The target is RelE, the toxin of a toxin-antitoxin addiction module, from a bacterium of the candidate phyla.

Target sequence: MAKFREVFEHPEFKRDKKQLTKRFRTLEDDLDNLINYSIYSYHKCNIDNKGIFRIPGLGFENPPVYKVRKFACKALKGKGAQTGLRLIYAYLKDEDRIELVEIYFKEKQSTECDKGRIKRRYFESV

The binder is a nanobody (VHH), with the starting sequence: QVQLQESGGGLVQAGGSLRLSCAASGSIASSDPAGWYRQAPGKQREFVAISNDERSSYAGSVKGRFTISRDNAKNTVYLQMNSLEPEDTAVYYCNVIIDFRPYWGQGTQVTVSA

A model of the two together, with the target as the first chain:
Amino acid sequence: MAKFREVFEHPEFKRDKKQLTKRFRTLEDDLDNLINYSIYSYHKCNIDNKGIFRIPGLGFENPPVYKVRKFACKALKGKGAQTGLRLIYAYLKDEDRIELVEIYFKEKQSTECDKGRIKRRYFESV
Amino acid sequence: QVQLQESGGGLVQAGGSLRLSCAASGSIASSDPAGWYRQAPGKQREFVAISNDERSSYAGSVKGRFTISRDNAKNTVYLQMNSLEPEDTAVYYCNVIIDFRPYWGQGTQVTVSA
């Protein structure tokens, strides 16, 4: 199976996921599918599906941090083809490693990711 | 919901060729990724090829021997397999990704004899 060498979940992401799984019961399966097929093809196959975007303006270039704007969730079947879920992740190319930073439900257009969380993790260069 | 049906598998001697087809029951946008995976007995499903309207990509083990293509008017994806080796023996699965959700066919058996 072609997979990233490692998929790491930050503690804050684990909390987000646990909370959202109560609301979106298929979240773990949907997330596995997203990582293994869509995120993988974006980085490894250069297939641009128009839903994964690098986040600008973080004050650092490495690692690059991405937002998945929309992804499928079976728990919302029939309530719209698009889910309001967003995933924030970093890709460490040299380590072939995905680091999951944040997952949230976009309740309204003004809902945005927590850039402070991203900067606290990566800005200080571990 | 999209349904996918593979065809074109079979038994072939090493060095031979096969062309797999994957017919979709509904429209696939030209930008939607579509591809092929395979699974040999006792092994995990592995990537073979993927494409959209801009790009195609292949697993290293099949590069130069396999070619993915698609006919959007027919909602059909193809895999041309040349210079087949016994190690290519597997069930081949068609995949399409729509809104980050993968859809799968039931698979078609390819058997390459020495």
């Amino acid at each position: 199976m072609a997979k990233f060498r490692e998929v790491f979940e930050h503690p804050e992401f684990k909390r987000d996921k646990k909370q959202l799984t109560k609301r979106f019961r298929t979240l773990e399966d949907d997330l596995d599918n997203l990582i293994n097929y869509s995120i993988y093809s974006y980085h490894k196959c250069n297939i641009d599906n128009k839903g994964i975007f690098r986040i600008p303006g973080l004050g650092f270039e490495n690692p690059p941090v991405y937002k998945v704007r929309k992804f499928a969730c079976k728990a919302l079947k029939g309530k719209g083809a698009q889910t309001g879920l967003r995933l924030i992740y970093a890709y460490l190319k040299d380590e072939d490693r995905i680091e999951l930073v944040e997952i949230y439900f976009k309740e309204k257009q003004s809902t945005e990711c927590d850039k402070g969380r991203i900067k606290r993790r990566y800005f200080e260069s571990v | 919901q999209v349904q996918l049906q593979e065809s074109g598998g079979g038994l072939v001697q090493a060095g031979g060729s096969l062309r797999l087809s994957c017919a979709a029951s509904g429209s696939i946008a030209s930008s939607d990724p579509a591809g092929w995976y395979r699974q040999a007995p006792g092994k995990q499903r592995e990537f073979v090829a993927i494409s959209n309207d801009e790009r195609s990509s292949y697993a290293g083990s099949v590069k130069g021997r396999f070619t993915i293509s698609r006919d959007n008017a027919k909602n059909t994806v193809y895999l041309q397999m040349n210079s087949l080796e016994p190690e290519d023996t597997a069930v081949y699965y068609c995949n399409v990704i729509i809104d980050f959700r993968p859809y799968w066919g039931q698979g078609t058996q390819v058997t390459v004899s020495a």

The site comprises a helical stretch of the target from Asp30 to Cys45, the following segment from Asn46 to Ile52, and a strand and loop between Val68 and Gln82. The nanobody meets it with all three complementarity-determining regions (CDRs) and part of its framework. Numbering is sequential along each chain and follows no antibody scheme.

All structures and outcomes here are computed predictions, with nothing measured in the laboratory. Each variant is made from, and compared with, the best design so far, called the working design.

## Variant 1: positions 34 and 55

The substitutions are alanine 34 to valine in CDR1 and arginine 55 to lysine in CDR2. Binder Ala34 has no persistent target contact, while Arg55 rests against target Asn46. Given both, the binder is predicted to bind about as well as before, so neither is kept. Val34 also lacks a steady partner, and Lys55 preserves the Asn46 contact, plausibly because it is similarly long and positive.

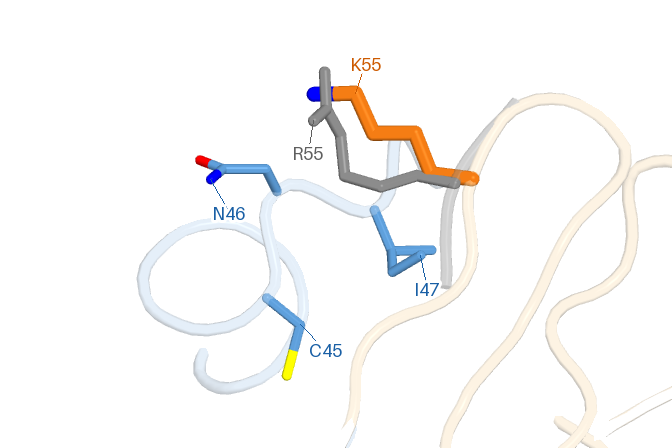
Arginine 55 to lysine, with the old side chain in gray, the new one in orange and target Cys45, Asn46 and Ile47 in blue. In every panel, a dashed line is a polar contact in that particular model; the text follows the consensus of the predictions, so the two can differ.

## Variant 2: positions 57 and 97

Serine 57 to aspartate alters a CDR2 residue touching target Cys45, and isoleucine 97 to histidine alters a CDR3 residue touching target Tyr37. The prediction for binding is a large loss, and the pair is dropped. The nanobody can no longer be placed reliably. Charge or polarity may suit these fairly nonpolar contacts poorly, but the two effects cannot be separated.

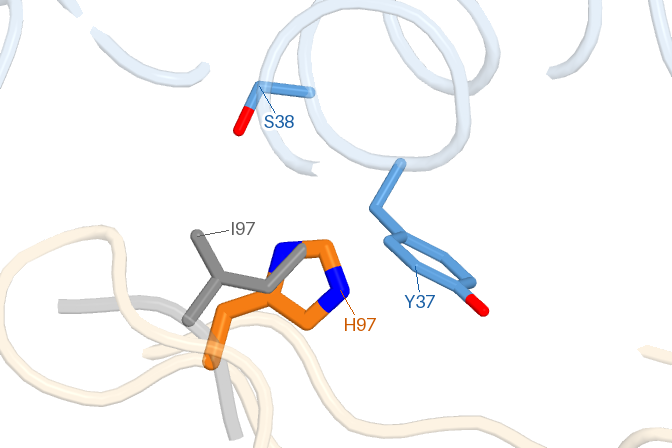
Isoleucine 97 to histidine, beside target Tyr37 and Ser38.

## Variant 3: position 99

Aspartate 99 to arginine reverses the charge of a CDR3 residue that only grazes target Ala72. As modelled, the variant looks neither a better nor a worse binder than the working design, which stands. Arg99 brushes target Lys70, and binder Pro33 gains contact with target Asn49. Position 99 seems too loosely engaged here for its charge to matter much.

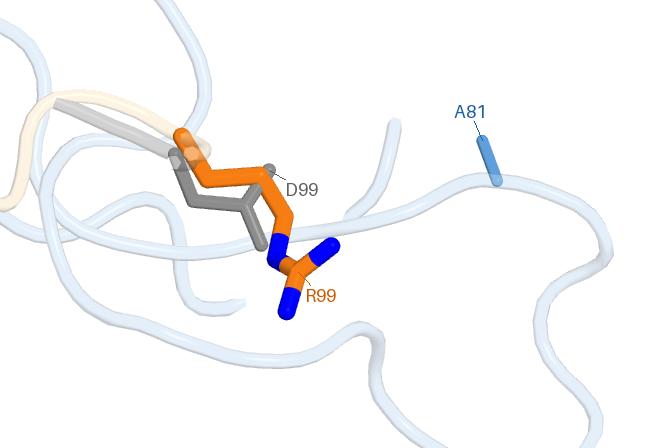
Aspartate 99 to arginine, shown with target Ala81.

## Variant 4: position 52

Asparagine 52 to serine shortens a CDR2 residue that lies against target Ile47 and hydrogen bonds to the backbone of target Asp48. The substitution counts as a setback for predicted binding and is not kept. Ser52 retains the Ile47 contact but loses the hydrogen bond. The salt bridge to target Lys50 passes from binder Glu54 to Asp53, and binder Arg55 leaves target Asn46. Serine is probably too short to make a bond that helps position the loop.

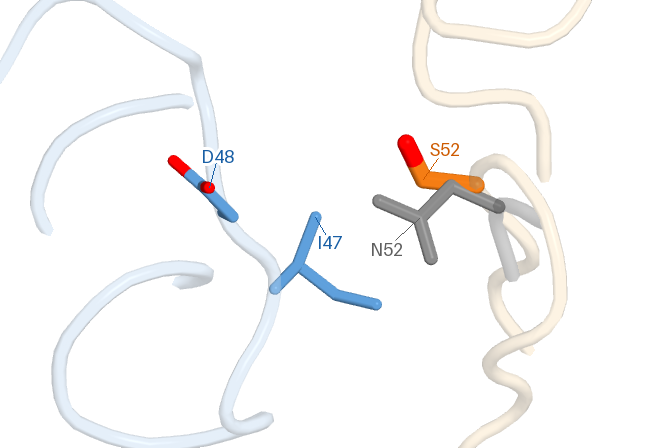
Asparagine 52 to serine, beside target Ile47 and Asp48.

## Variant 5: position 97

Isoleucine 97 to serine puts a small polar group where a hydrophobic side chain meets target Tyr37. With this substitution, the nanobody is expected to bind worse, so isoleucine stays. Ser97 hardly reaches the tyrosine, and the binder's own Tyr37 loses contact with it. Binder Phe100 also gives up target Leu34 and Gly51 while gaining Ala81. Nonpolar bulk at position 97 appears both to cover the target's ring and to support neighboring contacts.

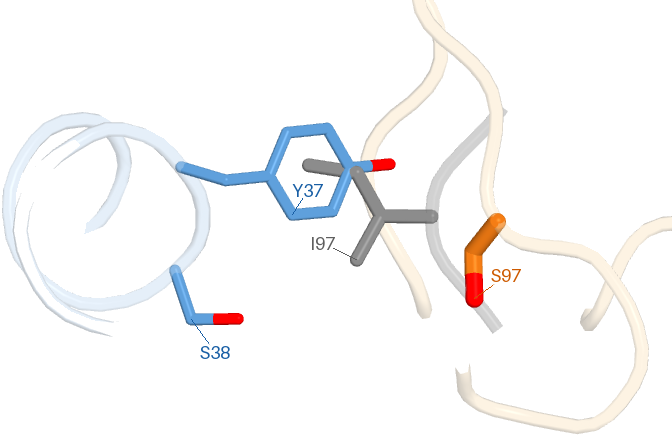
Isoleucine 97 to serine, beside target Tyr37 and Ser38.

## Variant 6: positions 33, 52, 100 and 101

This variant combines proline 33 to methionine, asparagine 52 to arginine, phenylalanine 100 to tyrosine and arginine 101 to methionine. Binder Pro33, in CDR1, and Asn52 both touch target Ile47. In CDR3, Phe100 sits in a pocket formed by target Leu34, Ser38, Asn49, Gly51, Ile52, Val68 and Lys70, while Arg101 lies against the like-charged target Lys74.

The computed effect on binding is a large loss, and all four are discarded. No dependable arrangement of the complex emerges, and this variant alone cannot show which substitution is responsible.

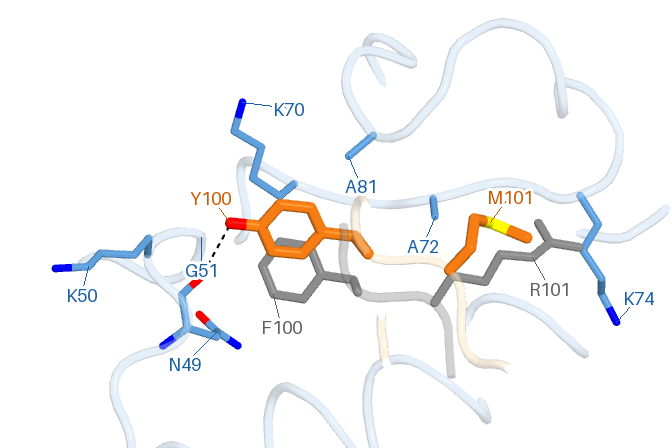
Phenylalanine 100 to tyrosine and arginine 101 to methionine, with target residues including Asn49, Gly51, Lys70 and Lys74.

## Variant 7: position 100

Phenylalanine 100 to tyrosine, now alone, adds a hydroxyl to the ring lying among target Leu34, Ile52 and Val68. In prediction, the variant looks a far worse binder than the working design and is rejected. Its position on the target is uncertain. A likely explanation is that the pocket offers the hydroxyl too little room or no hydrogen bonding partner. This substitution could by itself account for the previous result.

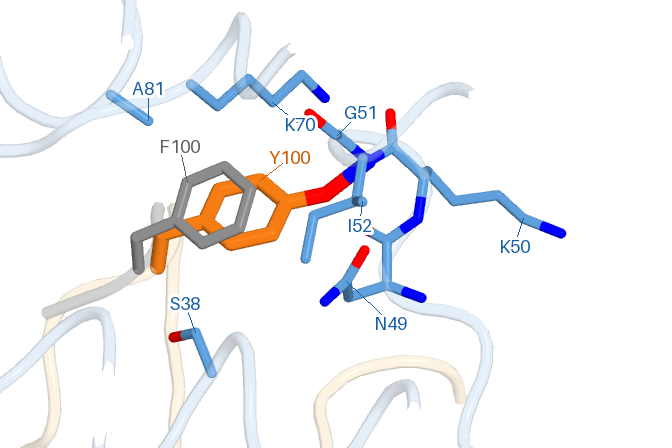
Phenylalanine 100 to tyrosine, among target residues including Ser38, Asn49, Gly51, Ile52 and Lys70.

## Variant 8: positions 31, 57, 99 and 101

The substitutions are serine 31 to threonine, serine 57 to phenylalanine, aspartate 99 to arginine and arginine 101 to glutamine. Ser31, in CDR1, has no regular partner, Ser57 touches target Cys45, Asp99 skims target Ala72, and Arg101 adjoins target Lys74. The combination is a win for predicted binding, and all four enter the working design.

Thr31 reaches target Lys50, and Phe57 covers target Cys45, which framework Phe47 no longer touches. Arg99 forms a backbone-to-backbone hydrogen bond with target Ala72. Gln101 hydrogen bonds to target Asn33 and to the backbones of target Asp30 and Ala72. Exchanging charge repulsion for hydrogen bonds plausibly helps, though no single substitution can be credited, and Arg99 alone was neutral earlier.

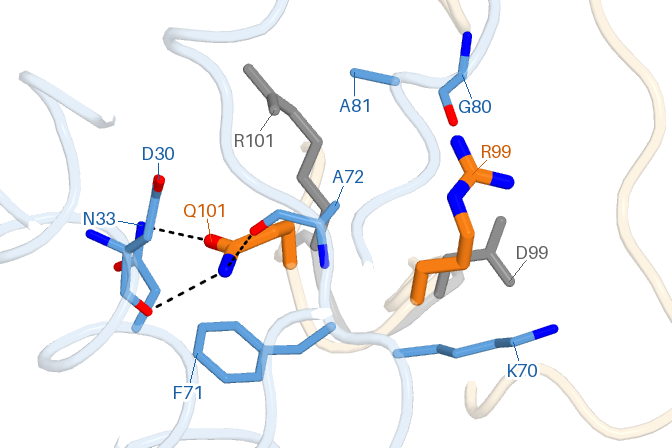
Arginine 101 to glutamine and aspartate 99 to arginine, with target residues including Asp30, Asn33, Ala72 and Ala81.

## Variant 9: position 52

Asparagine 52 to arginine puts a long, positive side chain in place of the amide that touches target Ile47 and bonds to the Asp48 backbone. Given this substitution, the nanobody is predicted to bind far worse, and Asn52 is retained. The modelled complex is too uncertain to read, but arginine probably cannot fit this close approach while reproducing the hydrogen bond.

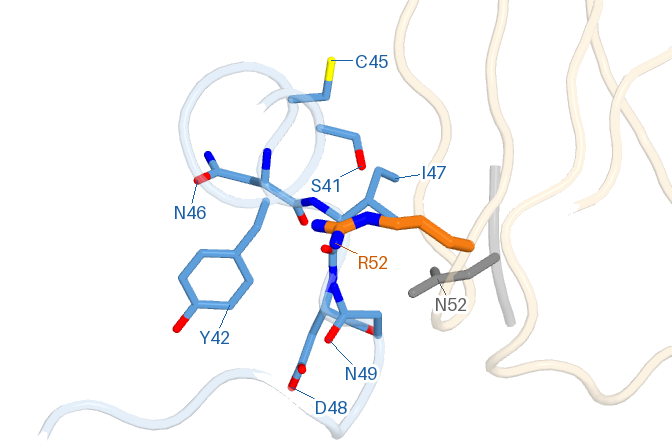
Asparagine 52 to arginine, overlaid on the earlier design's pose, with target Ser41, Tyr42 and Cys45 through Asn49.

## Variant 10: position 50

Isoleucine 50 to tyrosine enlarges a CDR2 residue nestled against target Cys45 and Ile47. The binding prediction is a large loss, leaving the working design unchanged. No trustworthy binding mode is found. The compact aliphatic side chain seems matched to this small hydrophobic patch, where a rigid phenol ring may hold the surfaces apart.

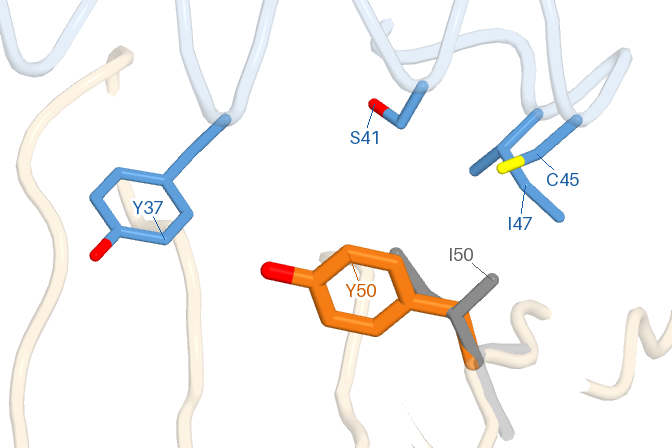
Isoleucine 50 to tyrosine, with target Tyr37, Ser41, Cys45 and Ile47.

## Variant 11: positions 55 and 102

Arginine 55 to aspartate reverses the charge beside target Asn46, while proline 102 to serine replaces a CDR3 residue resting on target Asn33 and Tyr37. As computed, this looks a much poorer binder than the working design and is set aside. Its placement is unresolved. Losing proline may loosen CDR3 and uncover the target tyrosine, although the aspartate could also contribute.

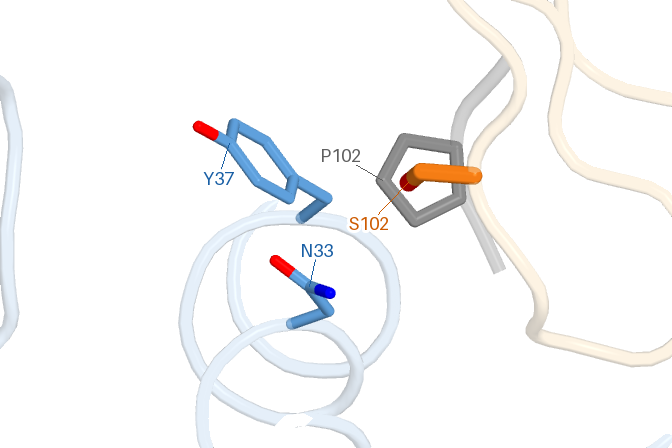
Proline 102 to serine, beside target Asn33 and Tyr37.

## Variant 12: positions 31 and 97

Threonine 31 to arginine and isoleucine 97 to leucine change the residues touching target Lys50 and Tyr37, respectively. The pair counts as an improvement in predicted binding, and both are carried forward. Each new residue keeps its predecessor's partner, while binder Gln101 loses its hydrogen bond to target Asn33. These contacts do not explain the gain. Leucine may fit the tyrosine better, but its effect is not isolated.

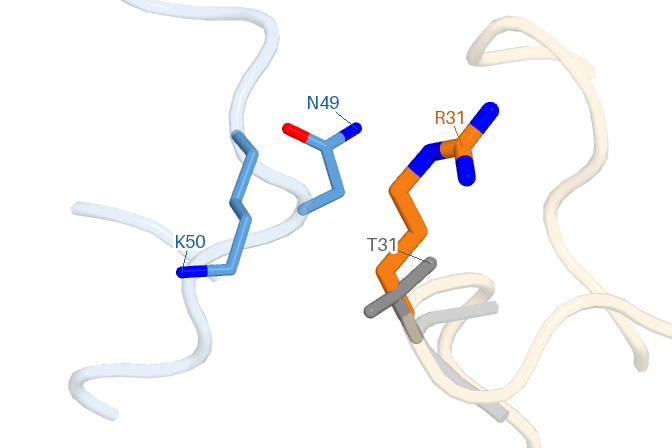
Threonine 31 to arginine, beside target Asn49 and Lys50.

## Variant 13: position 100

Phenylalanine 100 to methionine exchanges a rigid ring for a flexible nonpolar chain. In the working design, Phe100 contacts target Leu34, Ser38, Asn49, Gly51, Ile52, Val68 and Phe71, and its backbone hydrogen bonds to Ser38. With methionine, the nanobody is expected to bind better, and this becomes the working design.

Met100 keeps the hydrogen bond and every contact except Val68. Since it gains no partners, the advantage may lie in an easier fit, with the chain adapting to a pocket that is tight for a ring.

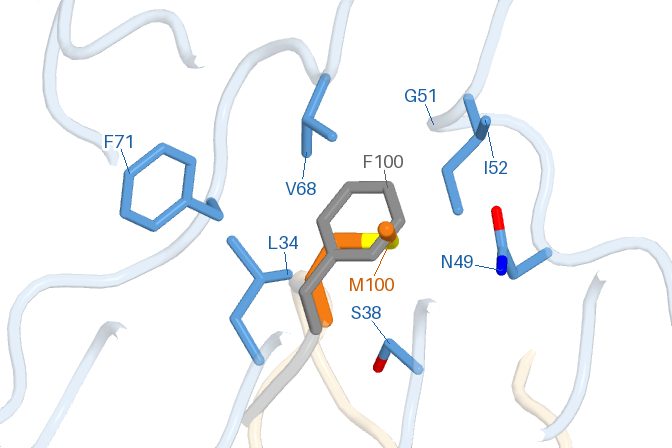
Phenylalanine 100 to methionine, among target Leu34, Ser38, Asn49, Gly51, Ile52, Val68 and Phe71.

## Variant 14: position 55

Arginine 55 to serine removes length and charge from the residue leaning on target Asn46. The prediction for binding is essentially no change, so Arg55 remains. Ser55 hydrogen bonds to the Asn46 backbone, perhaps offsetting the lost packing. Together with the earlier lysine, this suggests a fairly tolerant position, though tolerance of aspartate remains in doubt.

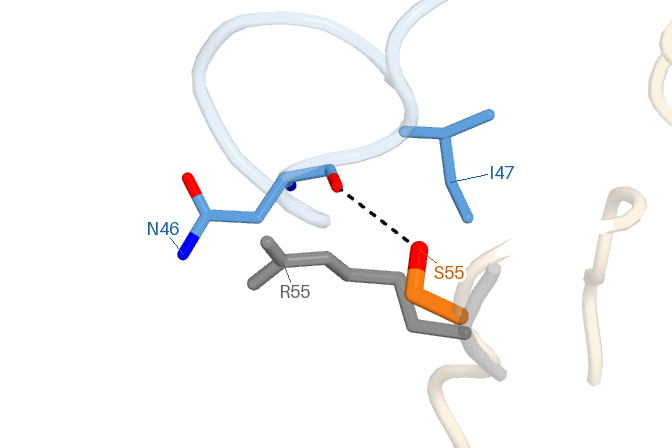
Arginine 55 to serine, beside target Asn46 and Ile47.

## Variant 15: position 52

Asparagine 52 to lysine introduces a flexible, positive side chain at the contact with target Ile47 and the Asp48 backbone. The modelled variant looks a far weaker binder than the working design and is not adopted. It has no well-defined position on the target. With serine and arginine also unfavorable, the size and hydrogen bonding geometry of asparagine appear to be what this site selects.

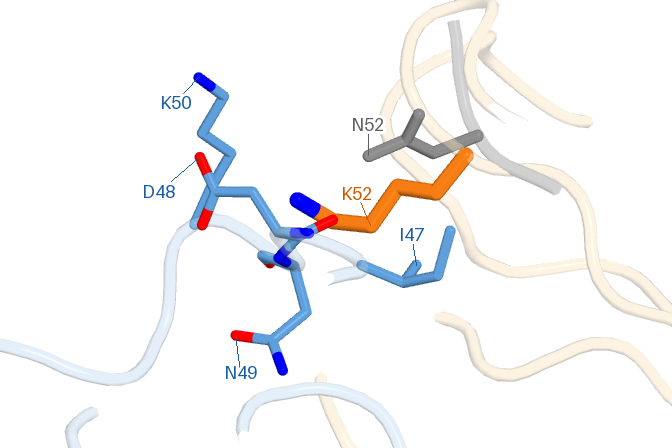
Asparagine 52 to lysine, overlaid on the earlier design's pose, with target Ile47, Asp48, Asn49 and Lys50.

## Variant 16: positions 50, 51, 56 and 57

CDR2 receives isoleucine 50 to aspartate, serine 51 to threonine, serine 56 to glycine and phenylalanine 57 to isoleucine. Binder Ile50 contacts target Cys45 and Ile47, Phe57 shares Cys45, and both serines only brush Ile47. The set is a heavy setback for predicted binding and is discarded. New contacts cannot be assigned reliably. Placing aspartate against the hydrophobic patch is a plausible cause, but the other substitutions may share the responsibility.

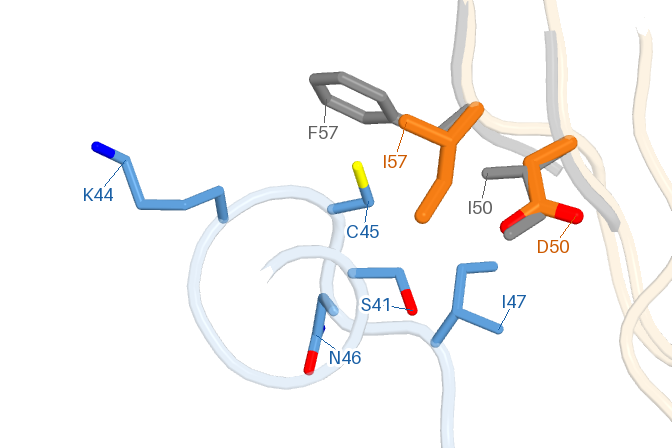
Isoleucine 50 to aspartate and phenylalanine 57 to isoleucine, overlaid on the earlier design's pose, with target Ser41 and Lys44 through Ile47.

## Variant 17: positions 99 and 100

Arginine 99 to aspartate and methionine 100 to phenylalanine restore two starting residues. Binder Arg99 now touches target Ala72, Ala81 and Gln82, while Met100 occupies the pocket by target Leu34 and Ile52. Given both substitutions, the nanobody is predicted to bind worse, so the working design stands.

Asp99 keeps its contact and backbone hydrogen bond with Ala72 but loses Ala81 and Gln82. Phe100 adds target Val68 and Lys70, yet wider contact need not mean better fit. The preference for methionine in variant 13 could explain the decline, leaving the contribution of Arg99 uncertain.

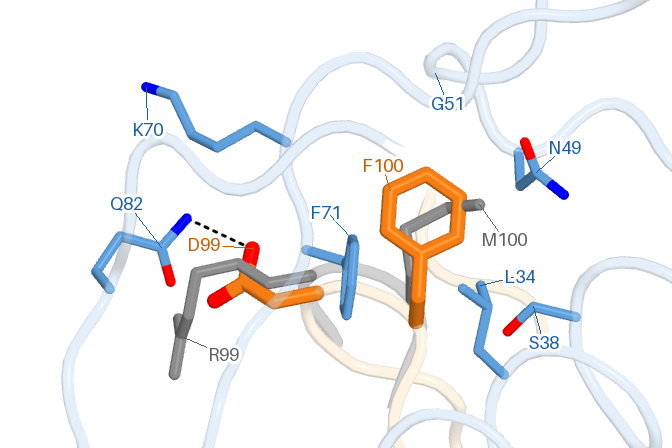
Methionine 100 to phenylalanine and arginine 99 to aspartate, with target residues including Leu34, Ser38, Lys70, Phe71 and Gln82.

## The resulting design and the preferences of the site

The best design overall is variant 13, which has a confidently modelled interface and is predicted to bind far better than the start. It carries serine 31 to arginine, serine 57 to phenylalanine, isoleucine 97 to leucine, aspartate 99 to arginine, phenylalanine 100 to methionine and arginine 101 to glutamine.

Final sequence: QVQLQESGGGLVQAGGSLRLSCAASGSIASRDPAGWYRQAPGKQREFVAISNDERSFYAGSVKGRFTISRDNAKNTVYLQMNSLEPEDTAVYYCNVLIRMQPYWGQGTQVTVSA

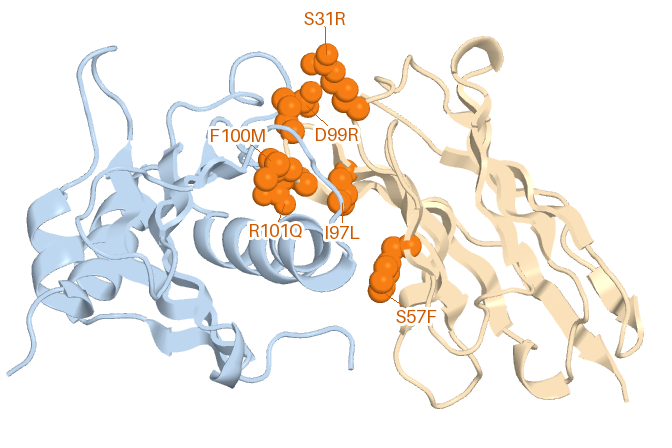
The final complex, with the target in pale blue, the binder in pale orange and the side chains that differ from the start as orange spheres.

The predictions favor a binder that satisfies three largely nonpolar areas. The pocket by target Leu34 and Ile52 takes a hydrophobic side chain at binder position 100, with methionine preferred to phenylalanine. Target Tyr37 is best covered by an aliphatic residue at position 97, alongside binder Pro102 and framework Tyr37 and Trp104. The patch at target Cys45 and Ile47 suits binder Ile50, flanked by Pro33 and Phe57.

Around these areas, the favored design hydrogen bonds to the target backbone, through binder Asn52 to Asp48, Gln101 to Asp30 and Ala72, and the main chain of Arg99 to Ala72. The case for Asn52 is direct, whereas Arg31, Phe57, Leu97, Arg99 and Gln101 are linked to gains only in combination. Binder position 55 accepts arginine, lysine or serine.

The predictions argue against tyrosine at binder positions 50 and 100, serine at 97, and serine, arginine or lysine at 52. Aspartate at 50, 55 or 57, histidine at 97 and serine at 102 also warrant caution, although each appears only alongside other substitutions.